# Mutations at the interface of a minibinder and a DUF488 protein

The target is a DUF488 domain-containing protein from a Pseudobdellovibrionaceae bacterium: MKNLKIYTVGYEGQNIDDFVAGLKKKRVKMIADLRKNPLSRKPGFSKRRLAAALESVGIDYRHYPGLGVPSEWRQRARAGKMTRPEMFRRYEKQILPKHQEELAEIMSGIARPGYALLCYEADASDCHRRSVTEAIQRRARGRVEVVDLRIPPPKTGAR

The starting binder has 64 residues: MKEVIKKLIEILEKHRENLDDAEDETYDFLQEWLRKNGGEPGADDEFMDIVDAFYELKEIFEKQ

Co-folded model of the target and the binder:
């Protein structure tokens, strides 16, 4: 029996053109955006601009704000008032149980190849997308392989 | 920050029928905000606070 694959990817250190080209080269077909608040200082990565760039190369986009980390928790972690591991434990206990429909949609979508979860951090272990893939693996009883994509960063001197 | 919150509310009221347009205008507002304030100490944190405030307000507008 073949294992399904779910991909993860972060855009930390990327520009939009190289990121989208890298996703196409890796044969990504669907991006599930896990950011609660998808406005970014980085050009091209705010929700509507990102979706348009992905669609221009045939990559579908879906935003799952319910699977995002609450703003208050991110603010507390930024202020040093909560560690990031504590934030992820709270996310797993309090957010994921309330969003089982979204997890079920993702489970259905990974039946097709090239399904990737997106957030900011390059390292998946620094992002709640790790909590999501662990929940997906539990639902699938381990029959889903997680592939953390690394898109090469742009070279120095990028404009 | 009171002036920024007032502006965010104005943007959301203007685009009540399509809140994705409110996101786009907020993006444009934030680009101008960065031009004026982005070099100040704490600007990165303040930018994130403004984004968070926008989405909190947007949720209120979505619920009625």
């Amino acid at each position: 029996m073949k294992n399904l694959k779910i991909y993860t990817v972060g855009y930390e250190g990327q520009n939009i053109d190289d990121f989208v080209a890298g996703l196409k080269k890796k044969r990504v077909k669907m991006i599930a955006d896990l950011r609660k608040n998808p406005l970014s200082r980085k050009p091209g990565f705010s929700k509507r601009r990102l979706a348009a760039a992905l669609e221009s190369v045939g990559i579908d986009y879906r935003h799952y704000p319910g699977l995002g980390v609450p703003s208050e928790w991110r603010q507390r972690a930024r202020a040093g008032k909560m560690t990031r591991p504590e934030m992820f434990r709270r996310y797993e206990k309090q957010i994921l149980p309330k969003h089982q429909e979204e997890l079920a949609e993702i489970m259905s979508g990974i039946a097709r190849p090239g399904y990737a979860l997106l957030c900011y951090e390059a390292d998946a272990s620094d992002c709640h997308r790790r909590s999501v893939t662990e929940a997906i693996q539990r639902r699938a009883r381990g029959r889903v392989e997680v592939v953390d994509l690394r898109i090469p960063p742009p070279k120095t001197g990028a404009r | 920050m009171k002036e920024v919150i007032k502006k965010l509310i104005e943007i959301l009221e203007k685009h009540r029928e399509n809140l994705d347009d409110a996101e786009d205008e907020t993006y444009d507002f934030l680009q101008e905000w960065l031009r004026k304030n982005g070099g100040e100490p704490g600007a990165d944190d303040e930018f994130m606070d403004i984004v968070d405030a926008f989405y909190e307000l947007k949720e209120i507008f979505e619920k009625q």

The site on the target comprises a loop running from K36 to S46, the helical residues K47, R48 and R49, and a helical patch of S71, R74, Q75 and R78. It is rich in positive charge, and the binder meets it with helices 2 and 3. All structures and outcomes here are computed predictions, untested by experiment. Each design is made from, and compared with, the best one so far, called the template.

## Helix 3 and the target loop

The first design combines L34I and Y55F. Binder L34 rests against target R41, and Y55 against target N37, P38 and L39. Predicted binding is weaker, and the model cannot place the binder reliably. The tyrosine hydroxyl may matter, or the β-branched isoleucine may fit poorly.

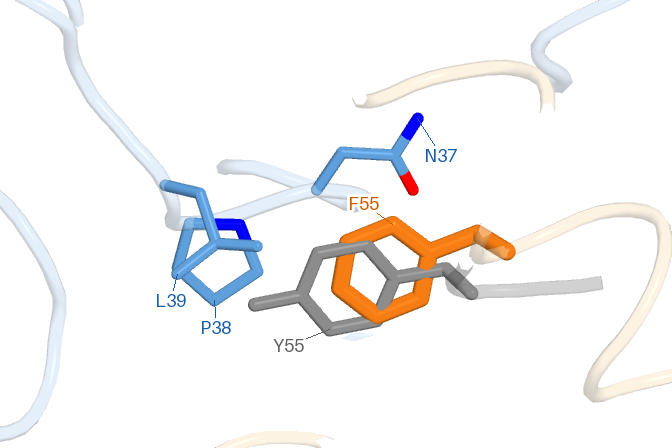
Y55F beside target N37, P38 and L39, with the old side chain in gray, the new one in orange and target residues in blue. Throughout, dashed lines are the polar contacts of just the one model drawn; the text goes by what most predictions agree on, which may be fewer bonds.

M48E replaces a methionine lying against target R78, while Y55M removes the ring from the target loop. Predicted affinity decreases sharply, with no dependable pose. Glutamate might be expected to suit an arginine, but any such benefit fails to carry this pair.

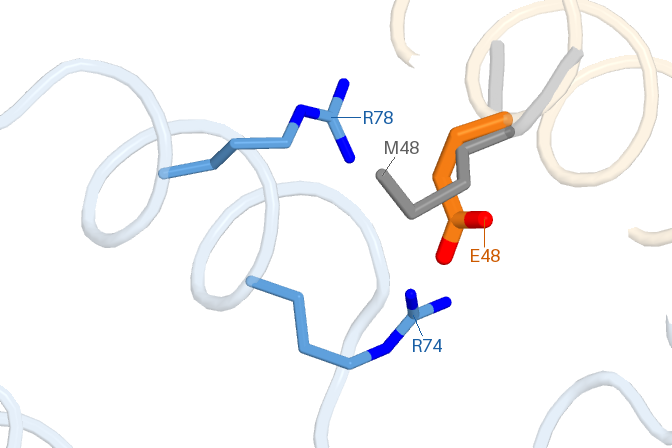
M48E, laid onto the template's pose, near target R74 and R78.

The next design joins Y55L with D24Y, which replaces an aspartate that touches target R48 and forms a salt bridge with it. Binding is predicted to be much weaker, and the binder's position is uncertain. Losing either the charge pair or the broad aromatic surface could be responsible.

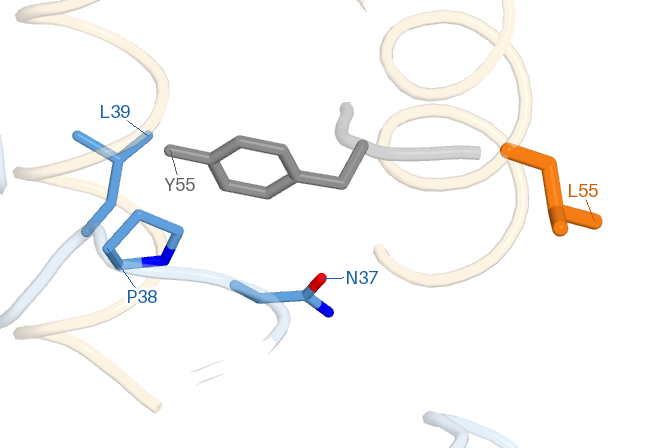
Y55L, laid onto the template's pose, beside target N37, P38 and L39.

## Contacts with the arginines and L39

D21S removes a salt bridge to target R48, and Y27W enlarges a ring that lies on target S46 and R49. A large decrease in predicted affinity follows, without a trustworthy pose. Tryptophan may crowd the site, while serine gives up a complementary charge.

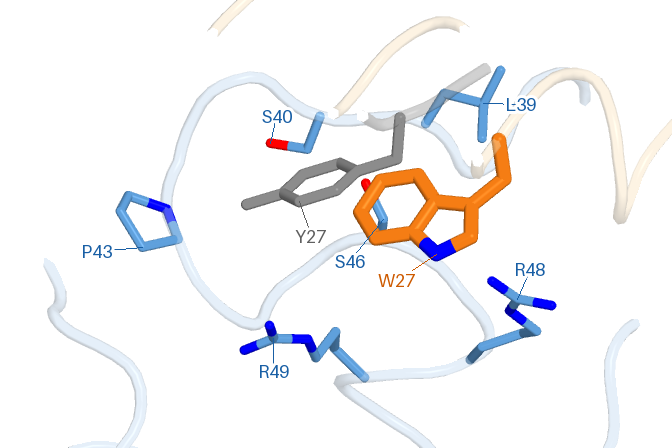
Y27W among target L39, S40, S46, R48 and R49.

F47Y and F54Y each add a hydroxyl, the first to a ring contacting target S40 and R41, the second to one contacting target L39. Predicted binding weakens, and no arrangement emerges clearly. A polar group near the leucine could be costly, though the two effects cannot be separated.

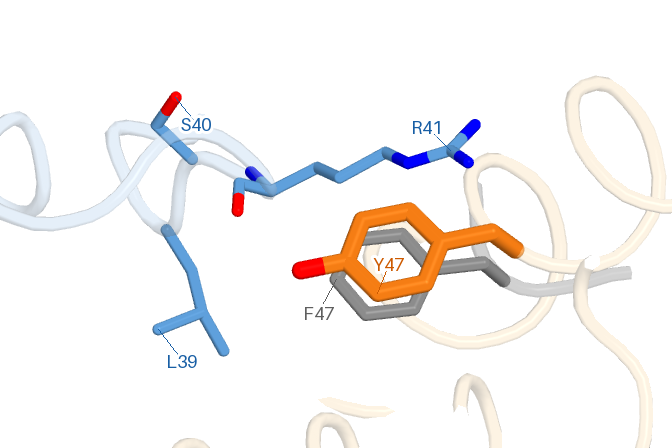
F47Y beside target L39, S40 and R41.

In the sixth design, D24A removes the acid paired with target R48, and D28W replaces one that only grazes target R49. Predicted affinity falls steeply, leaving the placement unresolved. Taking negative charge away from adjacent arginines is a plausible cause.

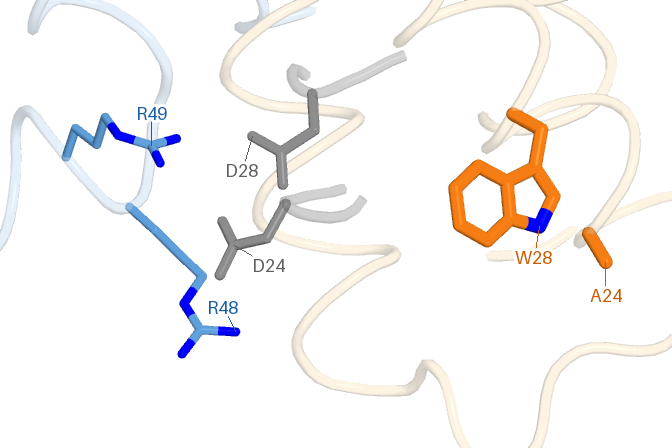
D24A and D28W, laid onto the template's pose, near target R48 and R49.

D45E lengthens the binder's salt-bridge partner for target R78, and E59Q neutralizes its partner for target K36. The result is weaker predicted binding and an unreliable pose. Glutamine can form hydrogen bonds but lacks the charge that attracts lysine, which may explain the loss.

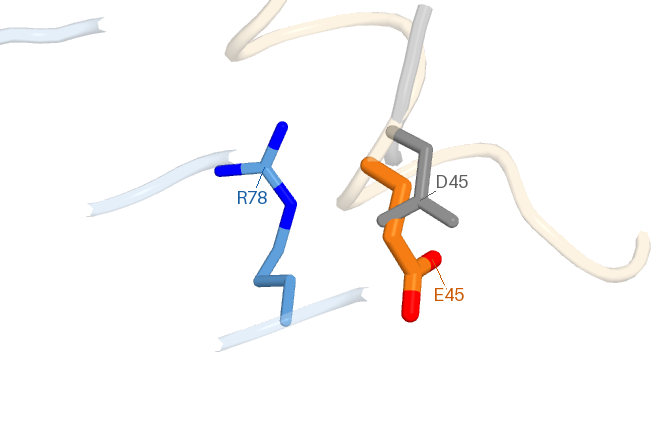
D45E near target R78.

## Helix 2 and the neighboring face of helix 3

Y27R puts a positive charge where tyrosine meets target S46 and R49, and it comes with F47Y, beside target S40 and R41. Predicted affinity decreases, and the model settles on no convincing complex. Repulsion between the new arginine and target R49 is a reasonable inference.

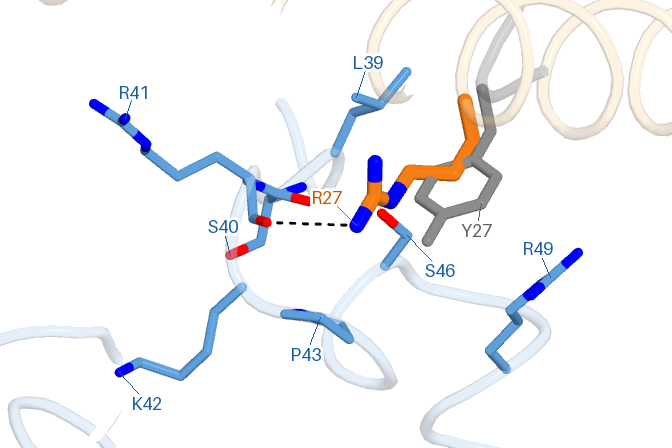
Y27R near target L39, R41, S46 and R49.

T26F enlarges a side chain touching target L39, while M48Q makes the one against target R78 polar. Predicted binding is far weaker, with the pose in doubt. Phenylalanine may be too bulky here, but no contacts are available to confirm this.

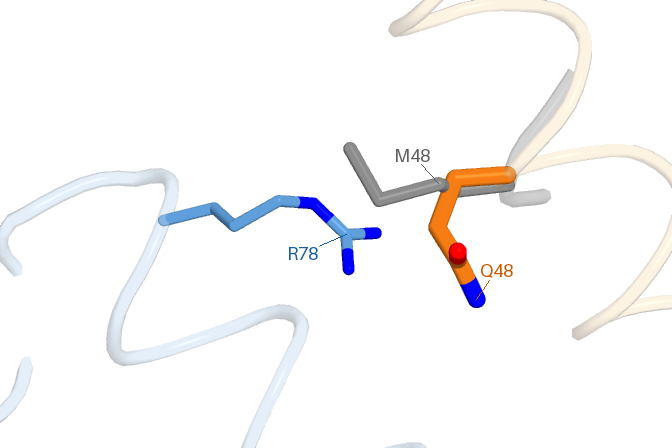
M48Q near target R78.

The tenth design carries Y27D, at the contact with target S46 and R49, and M48R, at the contact with target R78. Predicted binding is stronger, and this design becomes the template. Binder D27 touches target L39 and S46, hydrogen-bonds to S46 and forms a salt bridge with R49. Binder R48 lies against target R78 despite their like charges, and binder Q31 gains a hydrogen bond to the backbone of target S40. Binder D49 loses its salt bridge to target R78, and D52 its contacts with target N37 and S71. A small acid plausibly suits position 27 better than tryptophan or arginine, although the gain belongs to the pair.

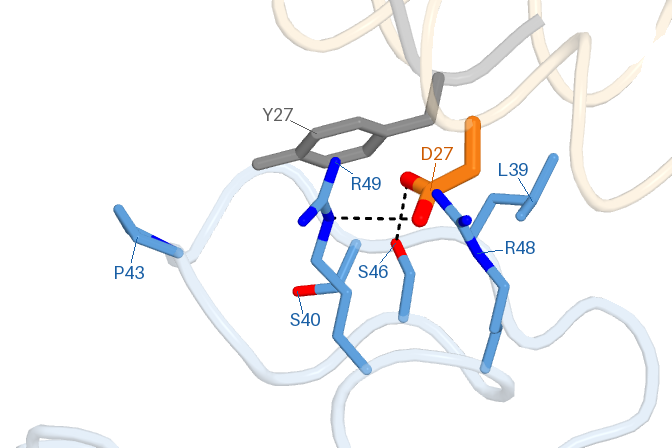
Y27D among target L39, S40, S46, R48 and R49.

E23D shortens an acid paired with target K47, and F54Q replaces a ring resting on target L39. Affinity is predicted to decrease. Binder D23 keeps the salt bridge and touches target P38, and the backbone of binder D20 gains a hydrogen bond to K47. However, Q54 scarcely reaches target N37 and L39, and binder V51 and Y55 lose contact with L39. Poorer nonpolar cover for this leucine is the likely cost.

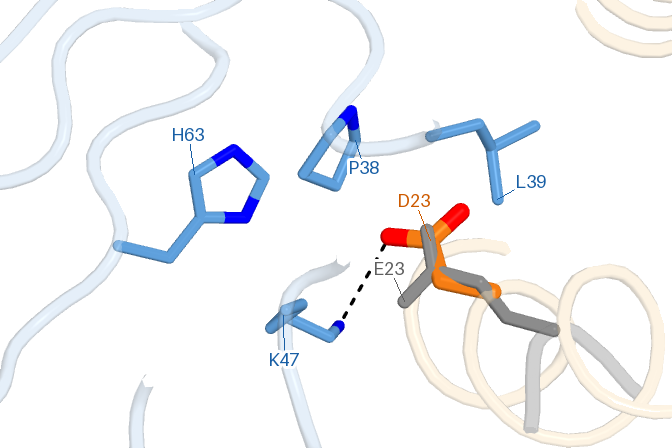
E23D near target P38, L39 and K47.

## The loop backbone and the flanking polar contacts

D20E extends an acid that now only brushes target K47, and Q31R replaces the hydrogen-bond donor to the backbone of target S40. Predicted affinity increases, and both mutations enter the template. Binder E20 forms a salt bridge with K47, while R31 bonds to the backbones of target S40 and R41. Binder D52 regains target N37 and S71, though D27 no longer packs against target S46. Greater reach probably helps, and backbone carbonyls offer an arginine partners even on a positive surface.

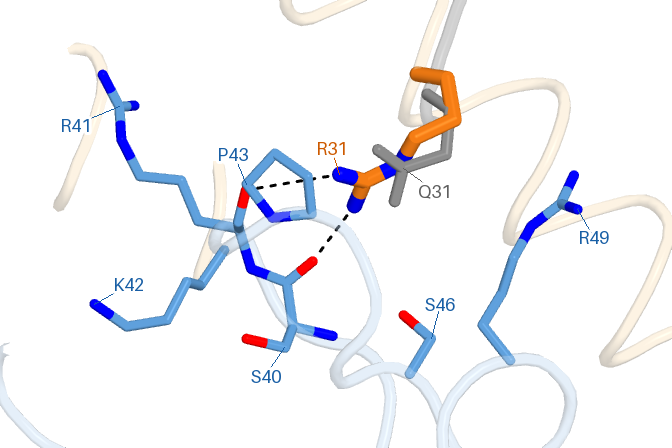
Q31R near target S40, R41, K42 and P43.

D44P replaces an aspartate that touches target R41 and pairs with its charge, alongside F47Y at target S40 and R41. Stronger binding is predicted, so the template takes both. Binder P44 keeps the contact without the salt bridge. Y47 touches target L39, S40 and R41 and hydrogen-bonds to the S40 backbone. Binder R31 now lies against R41, while E23, T26 and L30 lose contact with L39. Proline may steady the start of helix 3. Because F47Y also appears in two designs with weaker predicted binding, its value may depend on the surrounding residues.

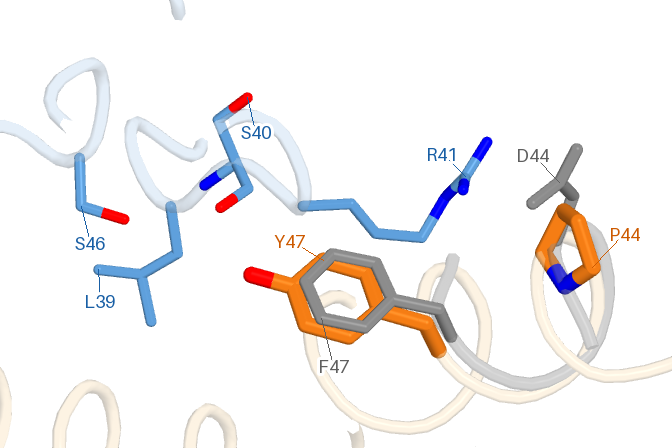
F47Y and D44P near target L39, S40, R41 and S46.

L34N alters a contact with target R41. It is paired with D52S, at an aspartate that hydrogen-bonds to target N37 and Q75, touches S71 and forms a salt bridge with R74. Predicted binding becomes much weaker, and no credible pose remains. Serine probably cannot sustain that network, and asparagine offers less nonpolar surface than leucine.

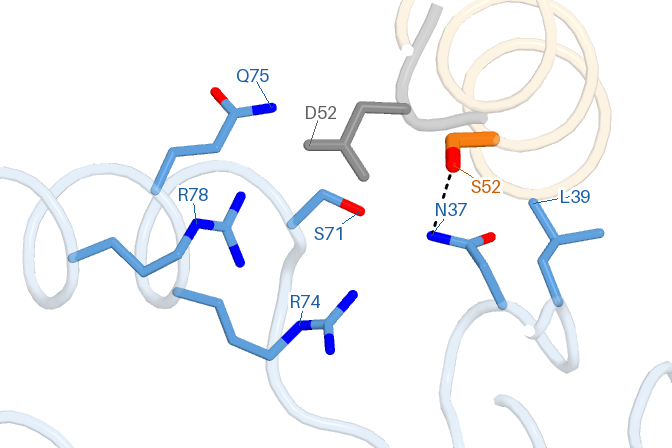
D52S near target N37, S71, R74, Q75 and R78.

L30F enlarges a residue at the margin of target L39, while D52E lengthens the same networked aspartate. Predicted affinity declines. Binder F30 now packs against L39. E52 keeps the hydrogen bond to target Q75 but pairs with R78, leaving N37, S71 and R74. Position 52 therefore seems to depend on length as well as charge.

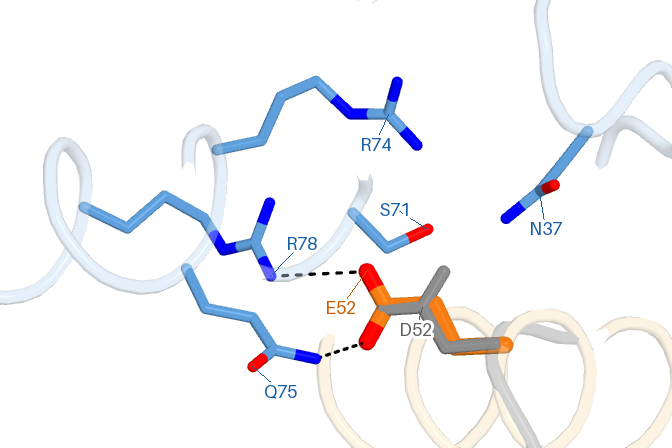
D52E near target N37, S71, R74, Q75 and R78.

E23M removes a salt bridge to target K47, and D27S replaces the aspartate that touches target L39 and hydrogen-bonds to S46. The decrease in predicted affinity is large, and the binder has no well-defined position. Both mutations strip negative charge from a basic surface, which probably contributes.

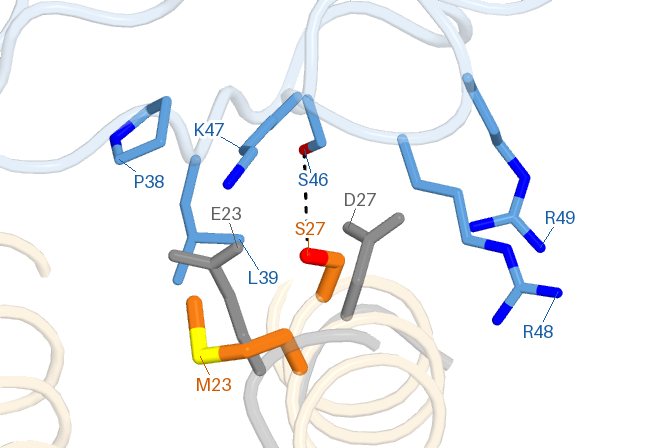
D27S and E23M near target L39, S46, K47, R48 and R49.

## The resulting interface

The best design carries D20E, Y27D, Q31R, D44P, F47Y and M48R. Its interface is modelled with confidence, and its predicted binding is far stronger than that of the starting binder.

Its sequence is: MKEVIKKLIEILEKHRENLEDAEDETDDFLREWLRKNGGEPGAPDEYRDIVDAFYELKEIFEKQ

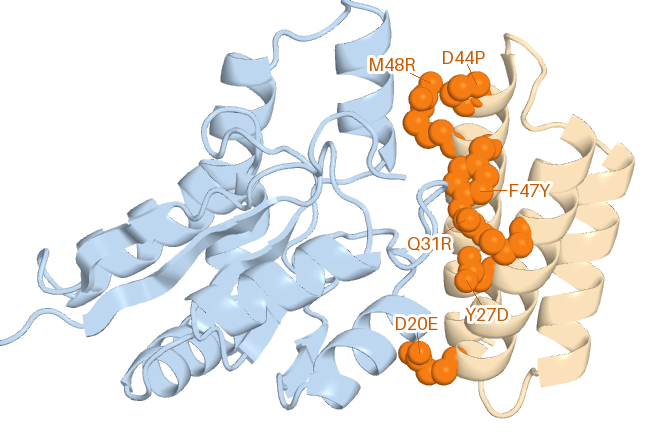
The final complex, with the target in pale blue, the binder in pale orange and the mutated side chains as orange spheres.

Because mutations come in pairs, preferences at single positions remain inferences. The predictions favor an acidic helix 2, with binder E20 and E23 facing target K47, D24 and D28 near target R48 and R49, and a small acid at 27 bonding to target S46. On helix 3, they favor aspartate at 52 for target N37, R74 and Q75, and glutamate at 59 for target K36.

Around the target loop, they favor binder V51, F54 and Y55 near L39, L34 and P44 against R41, and R31 and Y47 as hydrogen-bond donors to the backbone. Arginine at binder position 48 is tolerated beside target R78, though its contacts do not show a benefit.

The changes to avoid, on these predictions, are neutralizing the acids that face target K47, R48 and R49, placing bulk or positive charge at binder position 27, making position 54 polar, and replacing D52 or Y55.